Client: How does an antibody grip a site where exposed phenylalanines lie among acidic side chains and lysines? My target is V-type ATP synthase subunit F from a Candidatus Woesearchaeota archaeon.

Target sequence: MELAVIGREDFCLGFSLAGVRNVFETESPADSLGKVFENAGVGVVVFDESLAEKLDEFEKAKIEASVMPVFVMLSLKEERDDLKRMIKKTLGIEL

Starting Fv: VH: EVQLVESGGGLVQPGGSLRLSCAASEFTFSDYDMSWVRQAPGKGLEWVSVIEVDGSTNYADSVKGRFTISRDNSKNTLYLQMNSLRAEDTGVYYCARVEIYVPLYWGQGTLVTVSS VL: DIQMTQSPSSLSASVGDRVTITCQASQDIRNKLNWYQQKPGKAPKLLIFDASLLQTGVPSRFSASGSGTDFTFTISSLQPEDIATYYCHQDYSYPRTFGQGTRLEIK

Predicted structure:
Amino acid sequence: MELAVIGREDFCLGFSLAGVRNVFETESPADSLGKVFENAGVGVVVFDESLAEKLDEFEKAKIEASVMPVFVMLSLKEERDDLKRMIKKTLGIEL
Amino acid sequence: EVQLVESGGGLVQPGGSLRLSCAASEFTFSDYDMSWVRQAPGKGLEWVSVIEVDGSTNYADSVKGRFTISRDNSKNTLYLQMNSLRAEDTGVYYCARVEIYVPLYWGQGTLVTVSS
Amino acid sequence: DIQMTQSPSSLSASVGDRVTITCQASQDIRNKLNWYQQKPGKAPKLLIFDASLLQTGVPSRFSASGSGTDFTFTISSLQPEDIATYYCHQDYSYPRTFGQGTRLEIK
Repeated sequence: MELAVIGREDFCLGFSLAGVRNVFETESPADSLGKVFENAGVGVVVFDESLAEKLDEFEKAKIEASVMPVFVMLSLKEERDDLKRMIKKTLGIEL
Repeated sequence: EVQLVESGGGLVQPGGSLRLSCAASEFTFSDYDMSWVRQAPGKGLEWVSVIEVDGSTNYADSVKGRFTISRDNSKNTLYLQMNSLRAEDTGVYYCARVEIYVPLYWGQGTLVTVSS
Repeated sequence: DIQMTQSPSSLSASVGDRVTITCQASQDIRNKLNWYQQKPGKAPKLLIFDASLLQTGVPSRFSASGSGTDFTFTISSLQPEDIATYYCHQDYSYPRTFGQGTRLEIK
């Protein structure tokens, strides 16, 4: 199972530098959501909380109902430490 | 509320050309993939084409090479350039706003008739 | 290309009947299956997405299930306003495709 990241530039930078392959740097998450749902190999999506206001009710419903991939909403402040712990617990992957 | 209004339909001879427009309002047009879906009289829905936020496009095999989807984000307008028209292209053409690959909001359609 | 085959092509039922429509994909499409309702002279309306999830504002008498290649759409108690043509639609791969439609009428 792979990890994907959807977020603004500053949110995504650390993930790119850590070698995450599926990084979607965007101000408009709707298109990126289609791409992550299309990819059956993605098990976890880290979603930049600052983009949540850009989601409509339909998009929120798809995210909330999703179990593969599971969505993790993070702020820039908490991005690195909380993510590493959560991914390790959920997927058994060491970053 | 999301509004999509198609225009540019009409009567055209086989081999002719026509350009459809879809005027979008009440949402940030540049944030969404947009699609055309058509329906021949008395027949089912046929997906025609999509243009994604990044500008990439895809087409049904039946229209590849003849139809070109495009958008002008400054005018909030989606276009379908239809060339080398055939009788089987006759139908109502719907514009749709696509969300996570799902056509969710639809216009009321514009009729294209290809006939001698 | 993924072909979507609906059954039946048309159906007559009485008010209050349970109605079932099936859709079969020519290959595995996971849960990437949507159901639309279209009334005469109107644009299609999304009822069900991700094979089983009910769109906001859609009455609970509508439901659906399935995954992979075999999908089922059900109206638990048919109402007069449910007279329409119903389409399944796959969003698994390009080109996107619809089923041929099922026309539903009152007996």

Consultant: It has to cover nonpolar surface while accommodating the charges beside it. All structures and outcomes here are model predictions, untested by experiment. Numbering is sequential along each chain, and each variant is compared with the incumbent, the best design so far.

Client: VH Glu52 forms a salt bridge with target Lys35 but sits near target Asp31. Is E52L worth synthesizing for tighter binding?

Consultant: No, it is predicted to bind worse. Leucine only grazes Asp31 and cannot pair with Lys35. The bridge probably matters more than relief from the neighbouring negative charge.

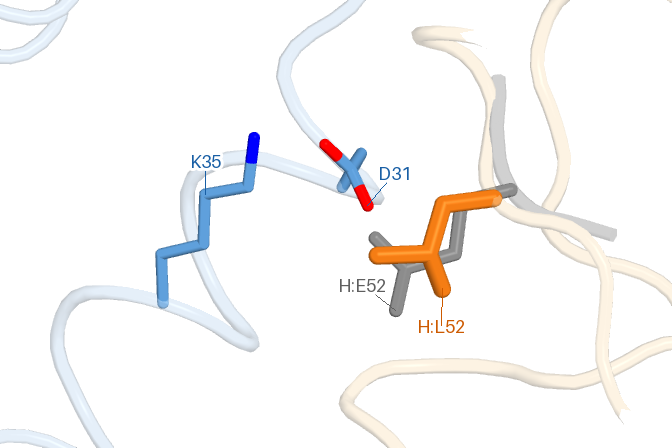
VH E52L, with the old side chain gray, the new one orange, and target Asp31 and Lys35 blue. These views use one predicted model apiece and draw its polar contacts as dashes; some don't hold up in repeat predictions, and the text doesn't count them.

Client: VH Glu99 touches target Phe58, close to the target's acidic Asp56 and Glu59. Should E99T be avoided?

Consultant: Yes, predicted binding drops sharply. Threonine contacts Phe58 and Glu59 and removes the apparent repulsion, so the contacts do not explain the loss.

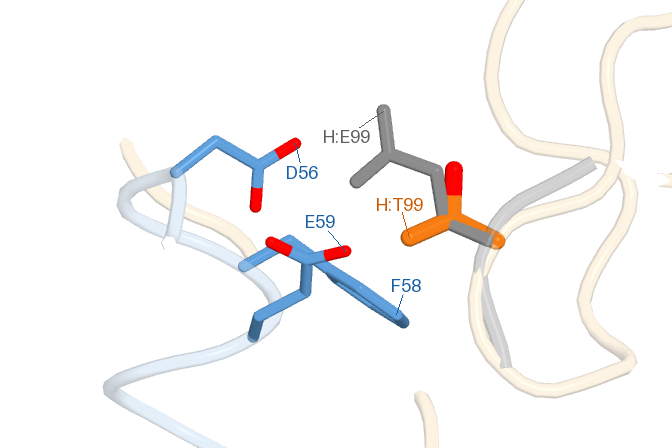
VH E99T beside target Asp56, Phe58 and Glu59.

Client: VH Ile100 nestles against target Leu33, Phe37, Glu59 and Lys62. Does I100L raise, lower or preserve binding?

Consultant: It lowers it in the model. Leucine keeps those partners and adds target Phe58, but VH Asp31 and Tyr32 lose their packing against target Ser28 and Ala30. Different branching may disturb how the neighbouring loop sits.

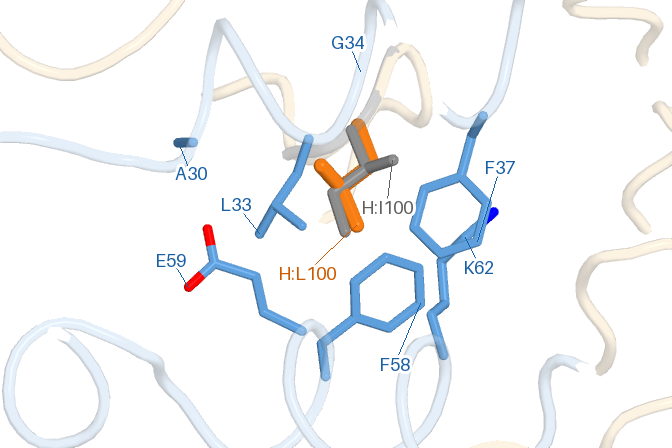
VH I100L among target Leu33, Phe37, Phe58, Glu59 and Lys62.

Client: VH Asp33 lies near the like charge of target Asp31. Is D33R a gain, a loss or neutral?

Consultant: Neutral, by prediction, so it is not kept. Arginine pairs with target Glu38, while VH Asp54 loses its bridge to target Lys35. The changes may offset each other.

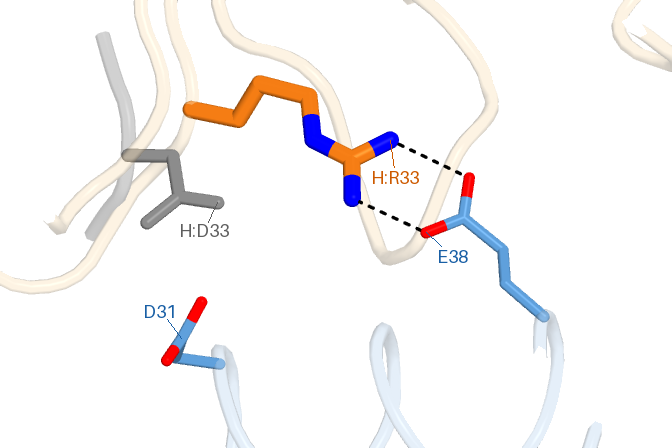
VH D33R with target Asp31 and Glu38.

Client: VL Phe49, a framework residue, rests against target Phe58 and Lys62. What is the expected outcome of F49D?

Consultant: Binding is expected to be severely impaired. No reliable pose emerges, so the new contacts are unknown. A possible charge pair with Lys62 seems a poor exchange for a ring covering nonpolar surface.

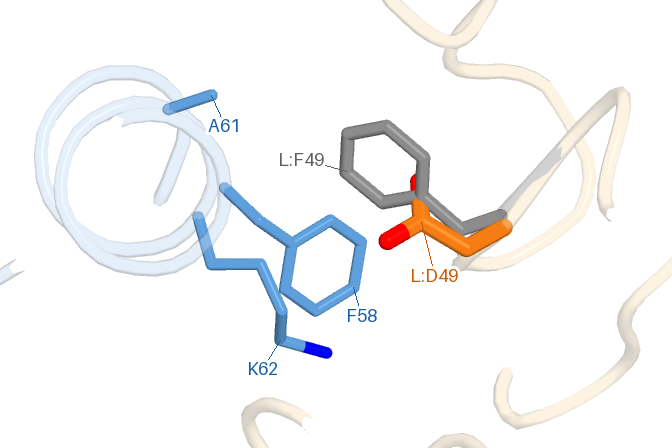
VL F49D laid onto the incumbent's pose, with target Phe58, Ala61 and Lys62.

Client: Return to VH Glu52, near target Asp31 and paired with target Lys35. Does E52R retain, exceed or fall short of the incumbent's binding?

Consultant: It is predicted to fall far short, and its placement is uncertain. Arginine might complement Asp31, but would confront Lys35 with another positive charge. Together with the leucine result, this suggests that the lysine is the partner that counts.

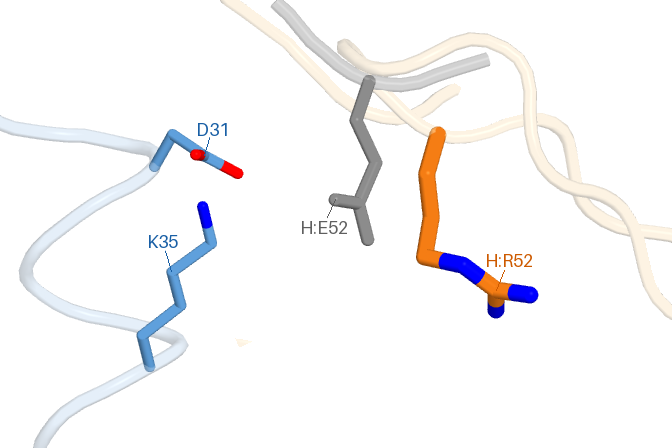
VH E52R with target Asp31 and Lys35.

Client: VH Tyr101 contacts target Gly34 and Glu38, hydrogen-bonding to the latter. Is Y101L worth making?

Consultant: Likely yes: predicted binding improves, and this becomes the incumbent. Leucine touches target Gly34, Phe37 and Glu38, while VL Arg96 gains a salt bridge to Glu38. The smaller side chain may fit the helix better and leave the glutamate available to a charged partner. VL Leu53 also meets target Ala65, though it does so in several weaker variants too.

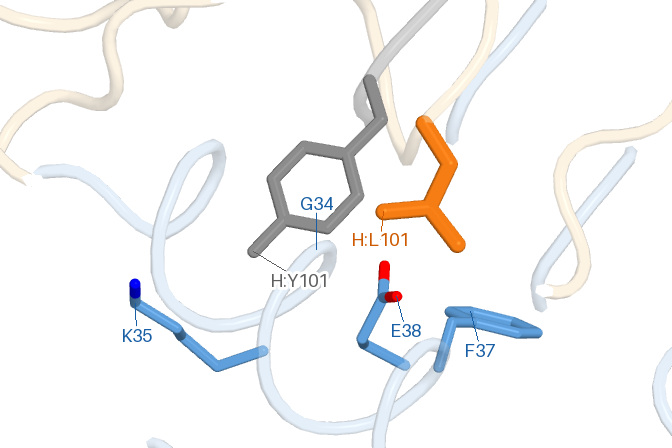
VH Y101L against target Gly34, Lys35, Phe37 and Glu38.

Client: VL Gln55 just brushes target Phe58. Should I avoid Q55F?

Consultant: Not necessarily; it is predicted to be neutral, and the incumbent stays. The new ring does lie against Phe58, but VH Val102 and Leu104 and VL Leu46 and Phe49 already surround that residue, perhaps leaving little to gain.

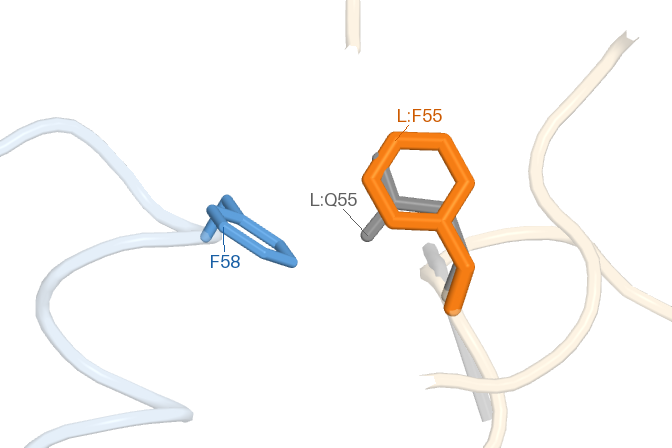
VL Q55F beside target Phe58.

Client: VL Asp50 lies against target Lys62 and forms a salt bridge with it. What does D50E do to binding?

Consultant: It greatly lowers modelled binding. Glutamate keeps the bridge, but the pose shifts, separating VH Glu52 from target Lys35 and breaking the hydrogen bond from VL Lys32 to the target Phe37 backbone. Accommodating one extra methylene apparently costs interactions elsewhere.

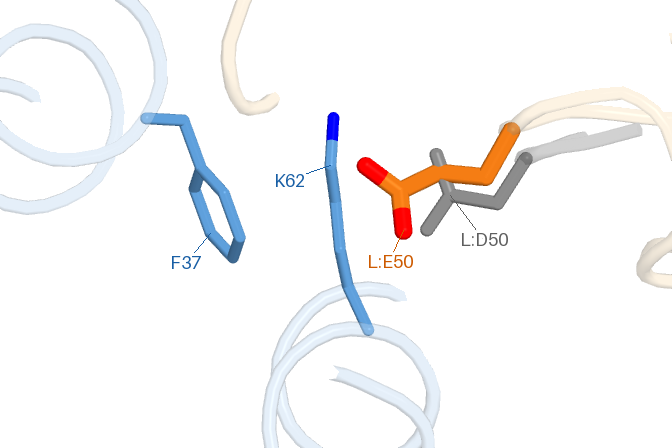
VL D50E with target Phe37 and Lys62.

Client: VH Asp31 hydrogen-bonds to target Ser28. How would you label D31S?

Consultant: Neutral for computed binding, so aspartate stays. Serine also bonds to Ser28, suggesting that this contact needs a polar group but no charge.

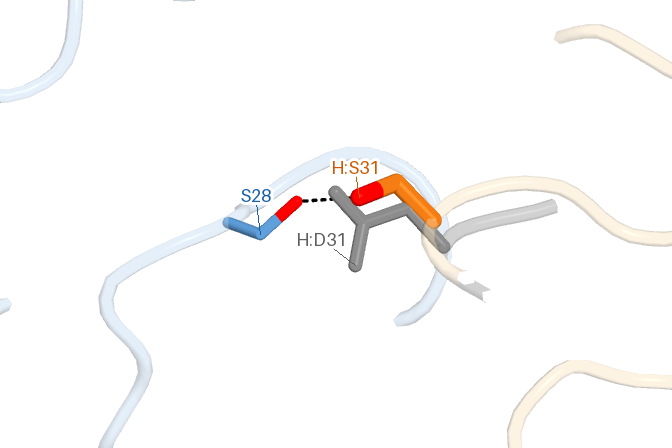
VH D31S beside target Ser28.

Client: VH Leu101 touches target Gly34, Phe37 and Glu38. What do you expect from L101I?

Consultant: Weaker predicted binding than the incumbent's. Isoleucine touches the same residues, so the contacts alone give no reason. Its branch next to the backbone may fit less comfortably here.

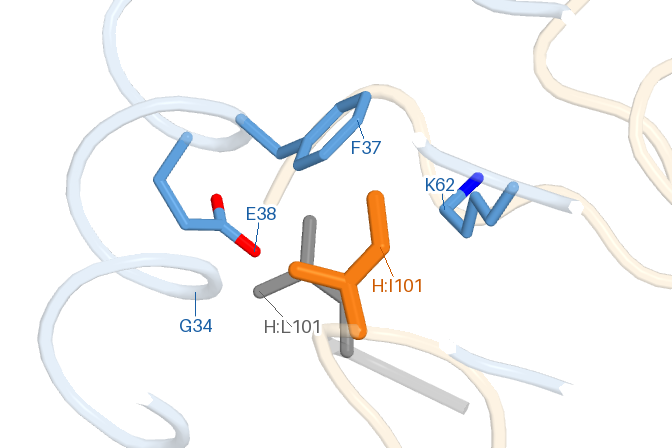
VH L101I with target Gly34, Phe37, Glu38 and Lys62.

Client: Take VL Asp50 again, the partner of target Lys62. How does D50Q measure up to the incumbent?

Consultant: It falls far short in predicted binding, with no dependable pose to inspect. Glutamine is both longer and uncharged. Since glutamate also fares badly, aspartate's short reach probably matters, though the separate cost of losing the charge is unclear.

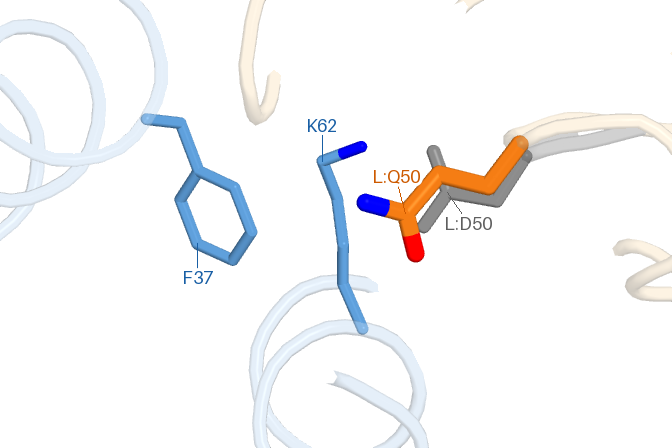
VL D50Q laid onto the incumbent's pose, with target Phe37 and Lys62.

Client: VL Lys32 donates a hydrogen bond to the backbone of target Phe37. Would K32R be worth synthesizing?

Consultant: Likely yes; it is predicted to bind better and joins VH Y101L in the incumbent. Arginine bonds to the backbones of target Phe37 and Met68 and leans against Phe37. Its broad guanidinium group can span acceptors that lysine's amine may not reach together, a plausible source of the gain. VL Arg30 also gains a bond to the target Ala40 backbone, and VL Tyr94 meets target Glu38.

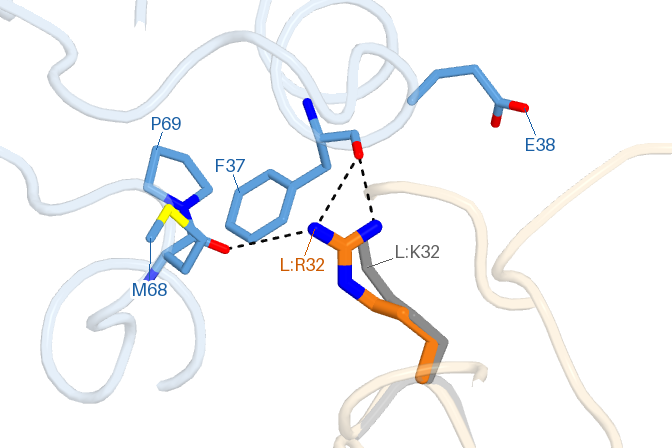
VL K32R with target Phe37, Glu38, Met68 and Pro69.

Client: VH Asp33 still faces target Asp31. Should D33W be avoided?

Consultant: No, it boosts predicted binding and is carried forward. Tryptophan hydrogen-bonds to target Asp31 and covers target Gly34 and Lys35. Arginine also removes the like charge, without benefit in the starting design, so the indole's combination of flat surface and hydrogen-bond donor probably matters beyond charge relief.

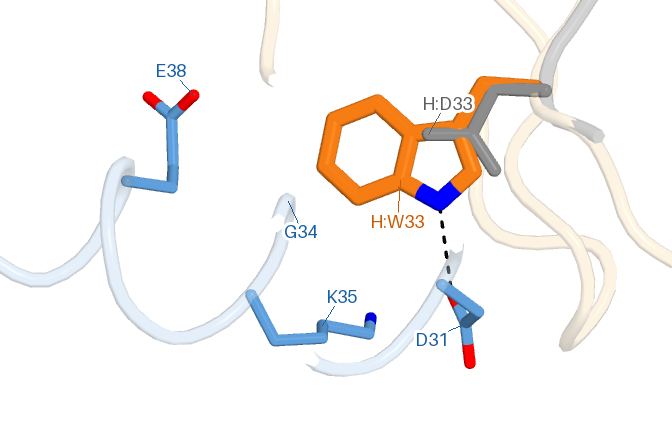
VH D33W with target Asp31, Gly34, Lys35 and Glu38.

Client: VL Leu53 touches target Ala65. Does L53F raise, lower or preserve binding?

Consultant: It preserves it in the model, and leucine stays. Phenylalanine keeps the Ala65 contact, and VL Phe49 picks up target Ala61. An alanine may offer too little surface to reward a larger partner.

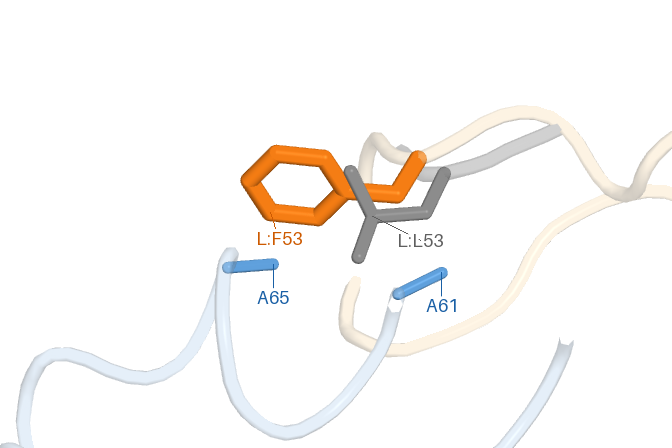
VL L53F beside target Ala61 and Ala65.

Client: Which design comes out best overall?

Consultant: The one carrying VH D33W + VH Y101L + VL K32R. It is predicted to bind far better than the start, with a confidently modelled interface.

Final Fv: VH: EVQLVESGGGLVQPGGSLRLSCAASEFTFSDYWMSWVRQAPGKGLEWVSVIEVDGSTNYADSVKGRFTISRDNSKNTLYLQMNSLRAEDTGVYYCARVEILVPLYWGQGTLVTVSS VL: DIQMTQSPSSLSASVGDRVTITCQASQDIRNRLNWYQQKPGKAPKLLIFDASLLQTGVPSRFSASGSGTDFTFTISSLQPEDIATYYCHQDYSYPRTFGQGTRLEIK

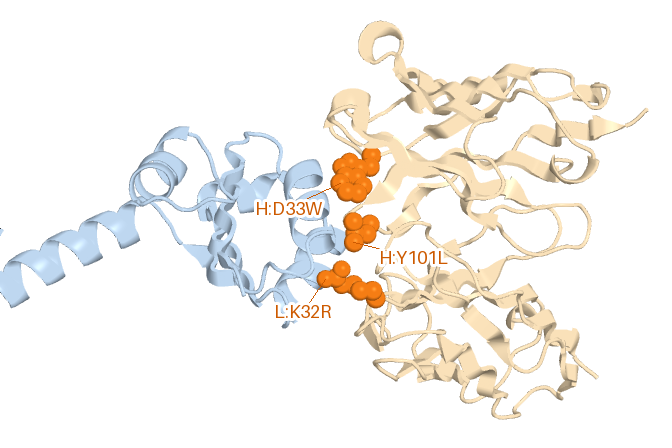
The final complex, with the target pale blue, the binder pale orange and the side chains that differ from the start as orange spheres.

Client: What does this target want from a binder?

Consultant: The predictions favor a closely fitted nonpolar centre over target Phe37 and Phe58, including isoleucine at VH 100, leucine at VH 101 and phenylalanine at VL 49. Around it they favor specific polar partners: glutamate at VH 52 for target Lys35, the short aspartate at VL 50 for target Lys62, arginine at VL 32 for the target backbone, and tryptophan at VH 33 to cover the helix and bond to target Asp31. VH Glu99 is favored over threonine despite its acidic neighbours.

Serine at VH 31 and phenylalanine at VL 53 or 55 are tolerated without evident benefit. The predictions argue against swapping leucine and isoleucine at VH 100 or 101, putting an acid at VL 49, lengthening VL 50, or giving up the acids at VH 52 and VL 50 that meet the target's lysines.